Minibinder variants against 6-carboxy-5,6,7,8-tetrahydropterin synthase

The target is the bacterial enzyme 6-carboxy-5,6,7,8-tetrahydropterin synthase, and the binder is a 67-residue helical miniprotein.

Target sequence: MAGSGEGDRILNQRLFEVKVISSFAAAHNLKDFRGKCENLHGHNWKVEVVLRGESLESNGILVDFGEVKAATREALEEVDHKYLNELPFFSQNNPSSENVARFLFEKLSTKLNTGNRRLLSVSAWESADACATYMEF

Starting binder: GSLDGFSPQDLQSAVEVVEVFIRPDGDPDLRALRRTAANVKKNGLPRTADAIVAEAYRRKREWEAAQ

Here is the predicted structure of the unmutated complex.
Amino acid sequence: MAGSGEGDRILNQRLFEVKVISSFAAAHNLKDFRGKCENLHGHNWKVEVVLRGESLESNGILVDFGEVKAATREALEEVDHKYLNELPFFSQNNPSSENVARFLFEKLSTKLNTGNRRLLSVSAWESADACATYMEF
Amino acid sequence: GSLDGFSPQDLQSAVEVVEVFIRPDGDPDLRALRRTAANVKKNGLPRTADAIVAEAYRRKREWEAAQ
């Protein structure tokens, strides 16, 4: 019965996921592959923040939704109603939706990760039908 | 003239930016828009920045007239 080891436990793991949604408005222009600035655009980004964990706290929750929403709103203050290109992170990283998602992920993971749960992903929707997601497993 | 000196693309960019910085009650956020235009200008887009300011005030006048 050696086959009932850790491999079998992994295949039967139960996972919980918490998602919160927020938004921010900003202006940006991307640089093309030659480094030439493209036209300035304004977007309302929808932001999805996803945490994942294997177990619940003693009160039956993975994380308080209010806690995740508050941390998300705090991180969004750095980008909301801003020209993204002037922010230090985006001077070295094209302000694409991909890099917006990564920026927010890096801000949120230190606030929200515990031994019991981790930030899985941040998605940034620059329109109703287009999003980019940054994930760390 | 009013907006006659701006290219179609600068006007389009300005409209997009001003629209997303409108408060929920329809009032343009002029402080945020002027700050954004100043930073856009510093980043090498002075005509686009001027178009943002012009469009922001145009929308502000519309909002005020509707009150």

The site on the target includes strand residues Ala25 to Ala27, Asn29 and His41 to Asn44, loop residues Asn39, Leu40 and His81 to Tyr83, and helical Asn85 and Glu86. Binder helix 1 lies against the strands and target Leu40, while helix 2 faces target His81, Tyr83 and Glu86.

All structures and effects on binding here are computed, with none measured. Each trial mutates the parent, meaning the best design so far, and is compared with it.

1. Q: What does Phe21Ser+Asn39Asp do to the starting binder? A: The pair is strongly disfavored by the calculation. In the parent, loop residue Phe21 rests against target Ala25, Ala26 and His81, and Asn39 in helix 2 meets target Tyr83 and Glu86. The variant cannot be placed reliably. Losing the aromatic ring or bringing a negative charge near target Glu86 could each be responsible.

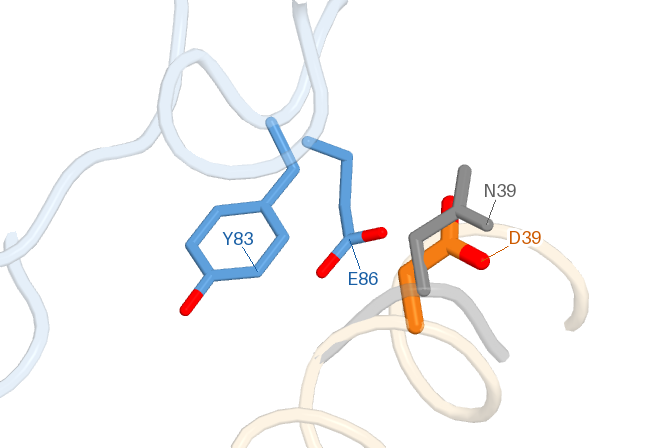
Asn39Asp beside target Tyr83 and Glu86, with the old side chain gray, the new one orange and target residues blue. Only one of the repeated predictions is pictured each time, with dashes for its possible hydrogen bonds; the text goes by what most predictions agree on, which may be fewer bonds.

2. Q: How does Val40Leu in helix 2 fare? A: It ranks worse. Both side chains touch target Leu40 and Tyr83, but contacts shift elsewhere: binder Val20 leaves target His43 and Asn44 for Ala26 and His81. The longer leucine may nudge the binder out of position.

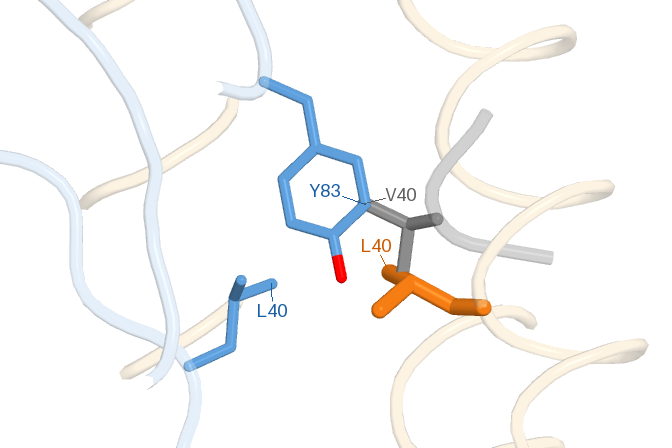
Binder Val40Leu with target Leu40 and Tyr83.

3. Q: What follows from Arg35Glu in helix 2? A: Predicted affinity decreases sharply. The parent's arginine donates a hydrogen bond to the backbone of target His81, which glutamate cannot do, and the variant has no dependable binding mode. Repulsion from target Glu86 may contribute.

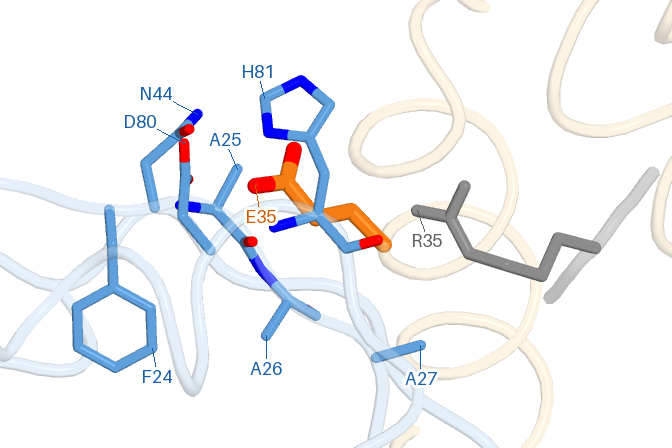
Arg35Glu overlaid on the parent's pose, near target residues including Ala25, Asp80 and His81.

4. Q: What is the effect of Ile22Lys, in the loop after helix 1? A: It is predicted to be beneficial, and the variant becomes the parent. Neither side chain holds a steady contact with the target, so contacts do not explain the gain. Lysine may simply suit a position facing water.

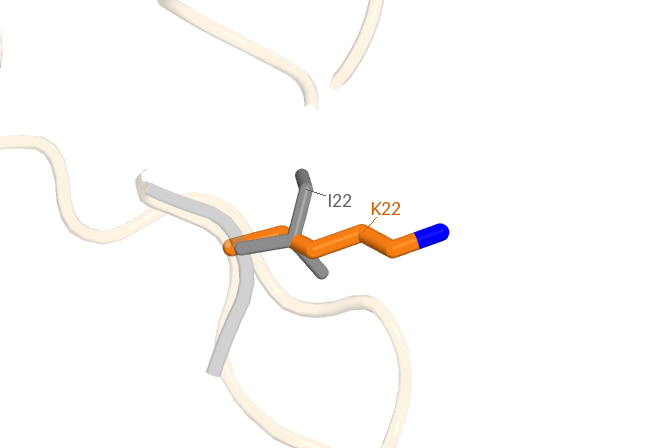
Ile22Lys, with no target residue near enough to draw.

5. Q: How does the loop mutation Asp29Thr compare? A: It ranks far worse. Asp29 only grazes target His81 in the parent, yet the variant's placement becomes uncertain. So faint a contact explains little, though aspartate might help shape the loop leading into helix 2.

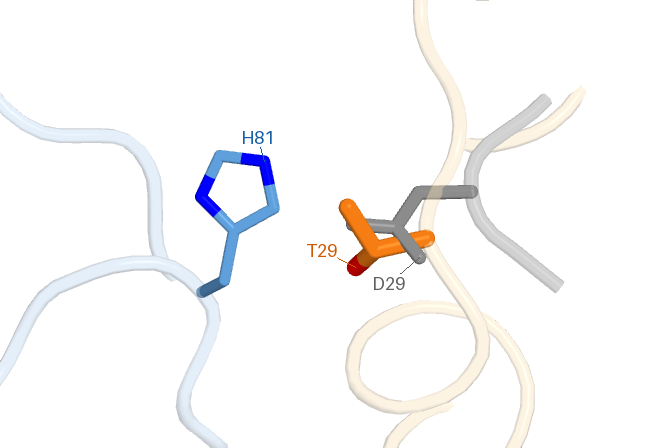
Asp29Thr superimposed on the parent's pose beside target His81.

6. Q: What happens with Val17His in helix 1? A: It is predicted to diminish binding greatly. Valine nestles against target Ala27 and Leu40, whereas histidine yields no trustworthy model of the complex. A larger, polar ring probably fits this nonpolar patch poorly.

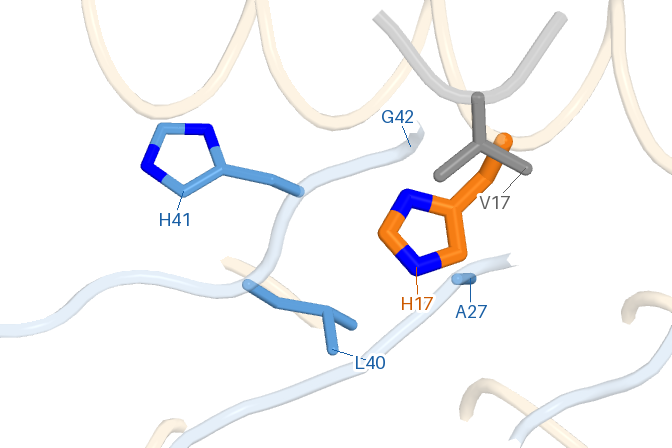
Val17His with target Ala27, Leu40, His41 and Gly42.

7. Q: Where does the loop mutation Phe21Gln rank? A: It ranks worse than the parent. Phenylalanine spans target Ala25, Ala26, His81 and Lys82, while glutamine offers only a hydrogen bond to the His81 backbone. Binder Val17 also loses target Ala27. New polar contacts, including a salt bridge from binder Arg35 to target Glu86, apparently cannot replace the ring's broad packing.

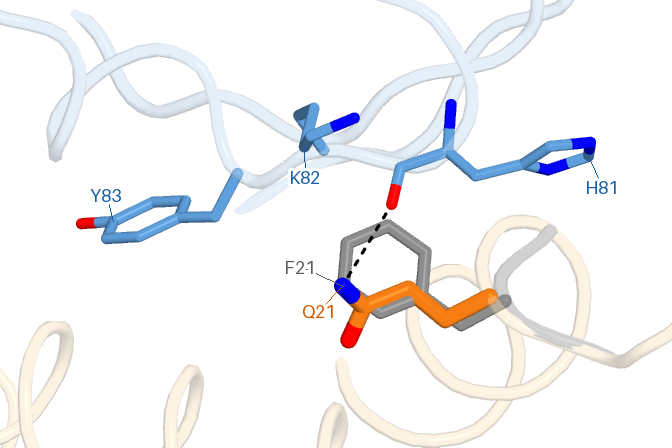
Phe21Gln with target His81, Lys82 and Tyr83, the parent laid onto the new pose.

8. Q: What does Val20Asn in helix 1 do? A: Predicted affinity increases, making this the new parent. Valine touches target Ala25, Gly42, His43 and Asn44, of which asparagine keeps only His43. Meanwhile, binder Asp29 gains a hydrogen bond to target His81, so the benefit may be indirect.

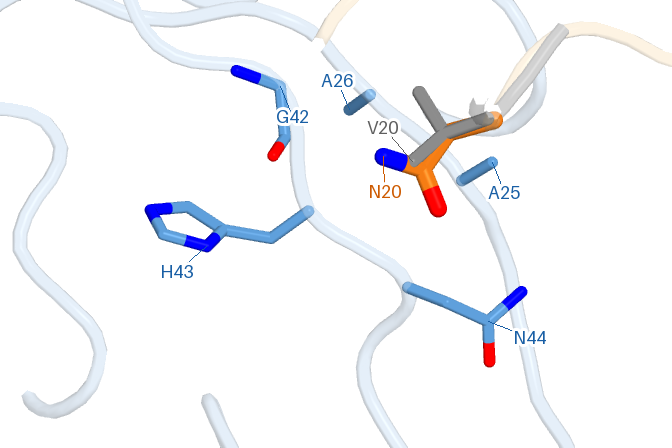
Val20Asn with target Ala25, Ala26 and Gly42 to Asn44.

9. Q: How does Ala32His+Asn39His in helix 2 fare? A: It is predicted to be highly deleterious. Binder residue 32 trades packing against target His81 for a hydrogen bond to its backbone, and residue 39 adds a hydrogen bond to its neighbor, target Glu86. However, binder Gln9 loses target Asn39, and binder Val17 loses target Ala27 and Leu40. The bulkier pair may lever helix 1 away.

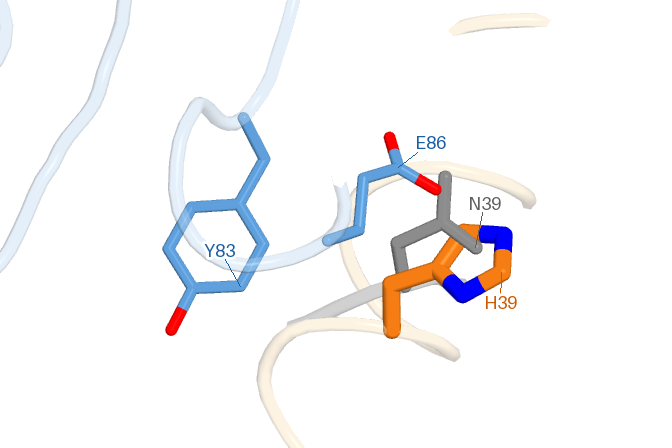
Asn39His with target Tyr83 and Glu86.

10. Q: What comes of Asn20Val+Asn39Leu, in helices 1 and 2? A: The pair is favored by the calculation and carried forward. Val20 regains target Ala25, Gly42 and Asn44, and Leu39 lies against target Tyr83 as well as Glu86. Only Leu39 separates this design from the lower-ranked one of trial 4, so leucine is favored when residue 20 is valine, plausibly because it covers the tyrosine ring. Whether restoring valine also helps is unresolved.

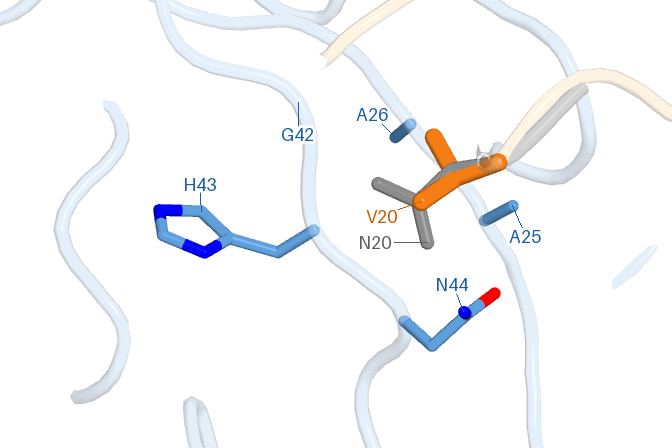
Asn20Val with target Ala25, Ala26 and Gly42 to Asn44.

11. Q: What is predicted for Lys22Met+Arg35Tyr? A: Computed affinity decreases steeply. In this parent, Arg35 in helix 2 forms a salt bridge with target Glu86, and loop residue Lys22 brushes target His81. Neither replacement keeps a steady contact, and binder Asp29 also lets go of target His81. The lost charge pair is a likely cause, although the mutations are not tested separately.

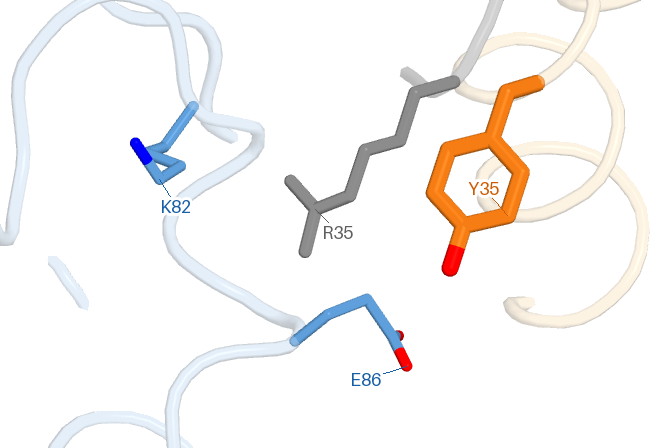
Arg35Tyr with target Lys82 and Glu86.

12. Q: How does Phe21Trp in the loop compare? A: It is disfavored by the calculation. Tryptophan retains target Ala27, His81 and Lys82 but gives up Ala26. Binder Val17 loses target Ala27, and binder Asp29 loses target His81, suggesting that the larger ring displaces its neighbors.

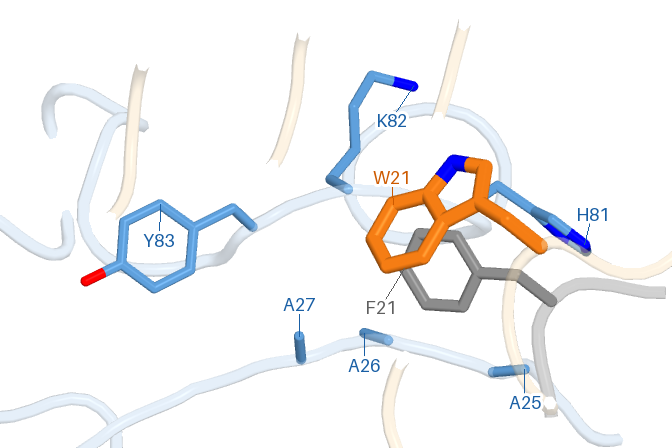
Phe21Trp with target Ala25 to Ala27 and His81 to Tyr83.

13. Q: What does Thr36Val in helix 2 change? A: It is predicted to diminish binding. Threonine lightly skims target Ala27 and His81 to Tyr83, whereas valine settles against Lys82 and Tyr83. Binder Phe21 loses target Ala27 and Lys82, and binder Asp29 loses its hydrogen bond to target His81. Closer packing here may come at the expense of more useful contacts.

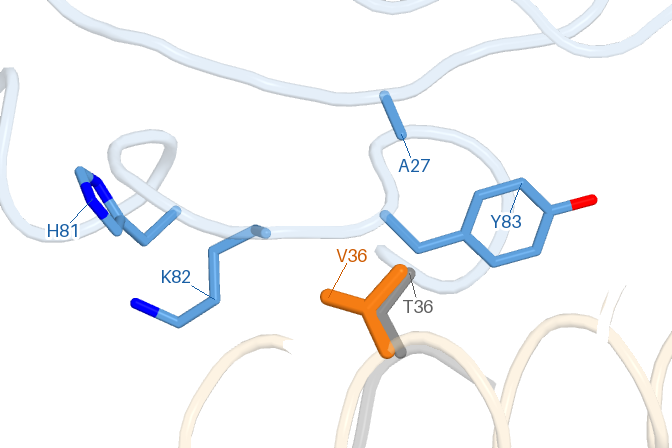
Thr36Val with target Ala27, His81, Lys82 and Tyr83.

14. Q: Where does Val17Leu in helix 1 rank? A: It ranks much worse. Leucine keeps target Ala27 but loses Leu40. Binder Glu16 loses its hydrogen bond to the target Gly42 backbone, and binder Phe21 parts from target Ala27 and Lys82. Together with Val17His, this suggests that the position needs a compact side chain and that being nonpolar is not enough.

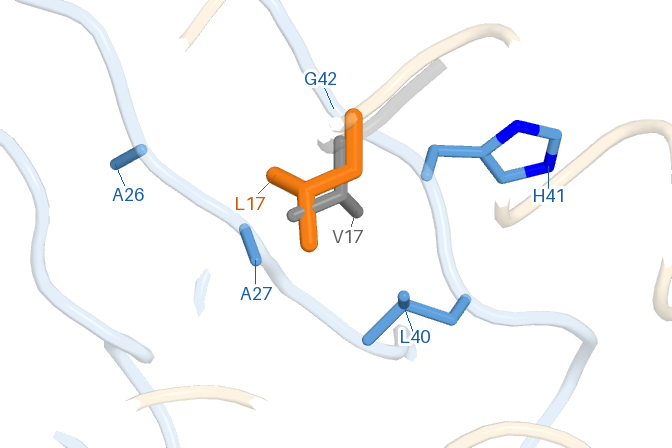
Val17Leu with target Ala26, Ala27 and Leu40 to Gly42.

15. Q: What is the effect of Thr36Leu+Ile52Phe, in helices 2 and 3? A: The pair is predicted to be deleterious. Glancing contacts become firm ones, Leu36 with target Ala27 and Tyr83, and Phe52 with target Leu40. Yet binder Glu16, Val17 and Val20 lose contacts with target Gly42, Ala27 and Asn44, respectively. Added bulk at either position may unseat helix 1.

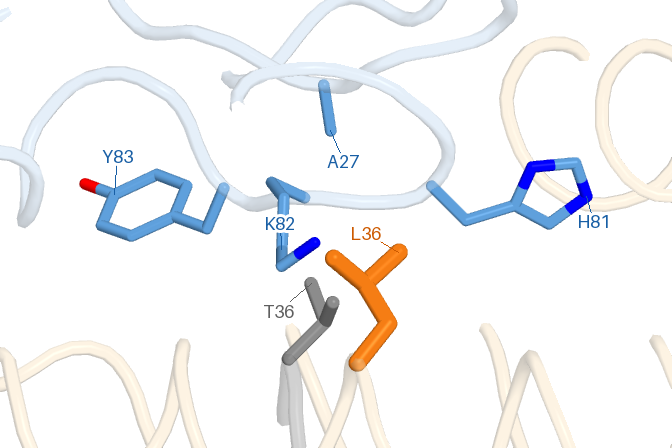
Thr36Leu with target Ala27, His81, Lys82 and Tyr83.

16. Q: How does Lys22Thr+Leu39Ile fare? A: Predicted affinity decreases. Loop residue 22 loses its faint touch on target His81, while Ile39 in helix 2 meets target Tyr83 and Glu86 as leucine does. Binder Val20 slides from target His43 and Asn44 toward Ala26 and His81. Either the lost lysine or isoleucine's different branching could account for the result.

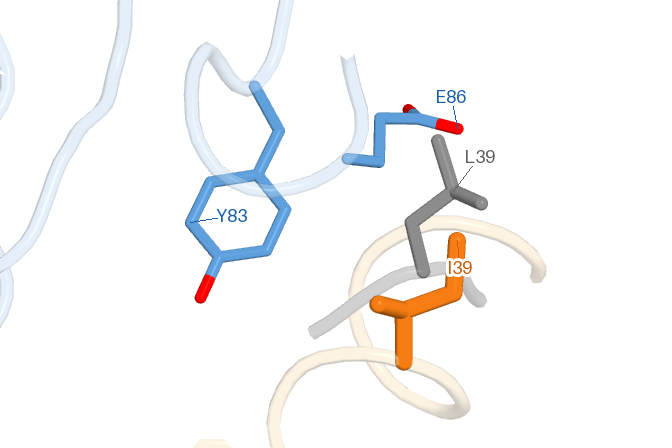
Leu39Ile with target Tyr83 and Glu86.

17. Q: What follows from Ser13Ala+Asn43Tyr, in helices 1 and 2? A: The calculation strongly disfavors it. In the parent, Ser13 hydrogen-bonds to the backbone of target Leu40, and binder Asn43 to target Tyr83. Both bonds vanish, though the packing remains and the new tyrosine also reaches target Asn85. One or both bonds probably help hold the binder in register.

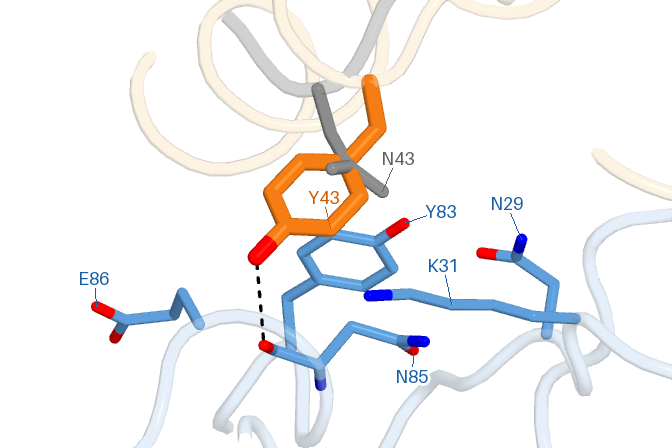
Asn43Tyr with target Asn29, Lys31, Tyr83, Asn85 and Glu86.

18. Q: What happens with Glu16Asp+Asp29Leu? A: It is predicted to diminish binding severely. The parent's Glu16 in helix 1 hydrogen-bonds to target His41 and the Gly42 backbone, and its loop residue Asp29 to target His81. The variant finds no reliable docking position. Aspartate may be too short at position 16, and leucine's side chain cannot hydrogen-bond, but their separate effects are unknown.

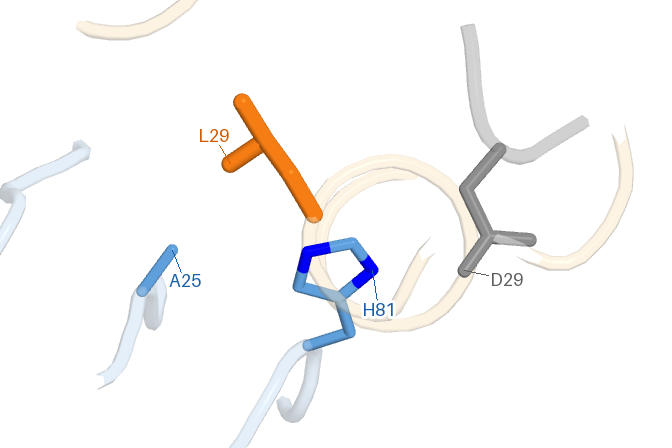
Asp29Leu overlaid on the parent's pose, with target Ala25 and His81.

The best design overall is that of trial 10, which differs from the start by Ile22Lys+Asn39Leu. It ranks far better than the start, and its interface is predicted with confidence.

Final binder: GSLDGFSPQDLQSAVEVVEVFKRPDGDPDLRALRRTAALVKKNGLPRTADAIVAEAYRRKREWEAAQ

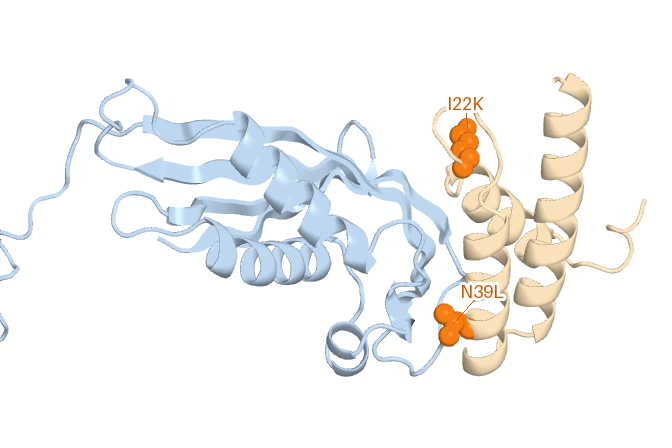
The final complex, with the target pale blue, the binder pale orange and the side chains changed by Ile22Lys+Asn39Leu as orange spheres.

Against this target, the predictions favor a closely fitted nonpolar center. Binder Val17 sits on target Ala27 and Leu40, binder Phe21 bridges the target's Ala26 strand and His81 loop, and binder Leu39 and Val40 meet target Tyr83. Binder position 20 accepts valine or asparagine, with asparagine ahead in the only direct comparison. Lysine is preferred at position 22 despite little contact.

Around that center, the predictions favor keeping the binder's polar partners: Ser13 for the target Leu40 backbone, Glu16 for target His41 and Gly42, Asp29 for target His81, Arg35 for target Glu86, and Asn43 for target Tyr83. The evidence for positions 13, 16 and 43 comes only from paired mutations. The calculations argue against enlarging binder residues 17, 21 or 40, removing the ring at 21, making Thr36 nonpolar, or reversing the charge at 35. Added contacts tend to be a poor trade when helix 1 or Phe21 loses its own.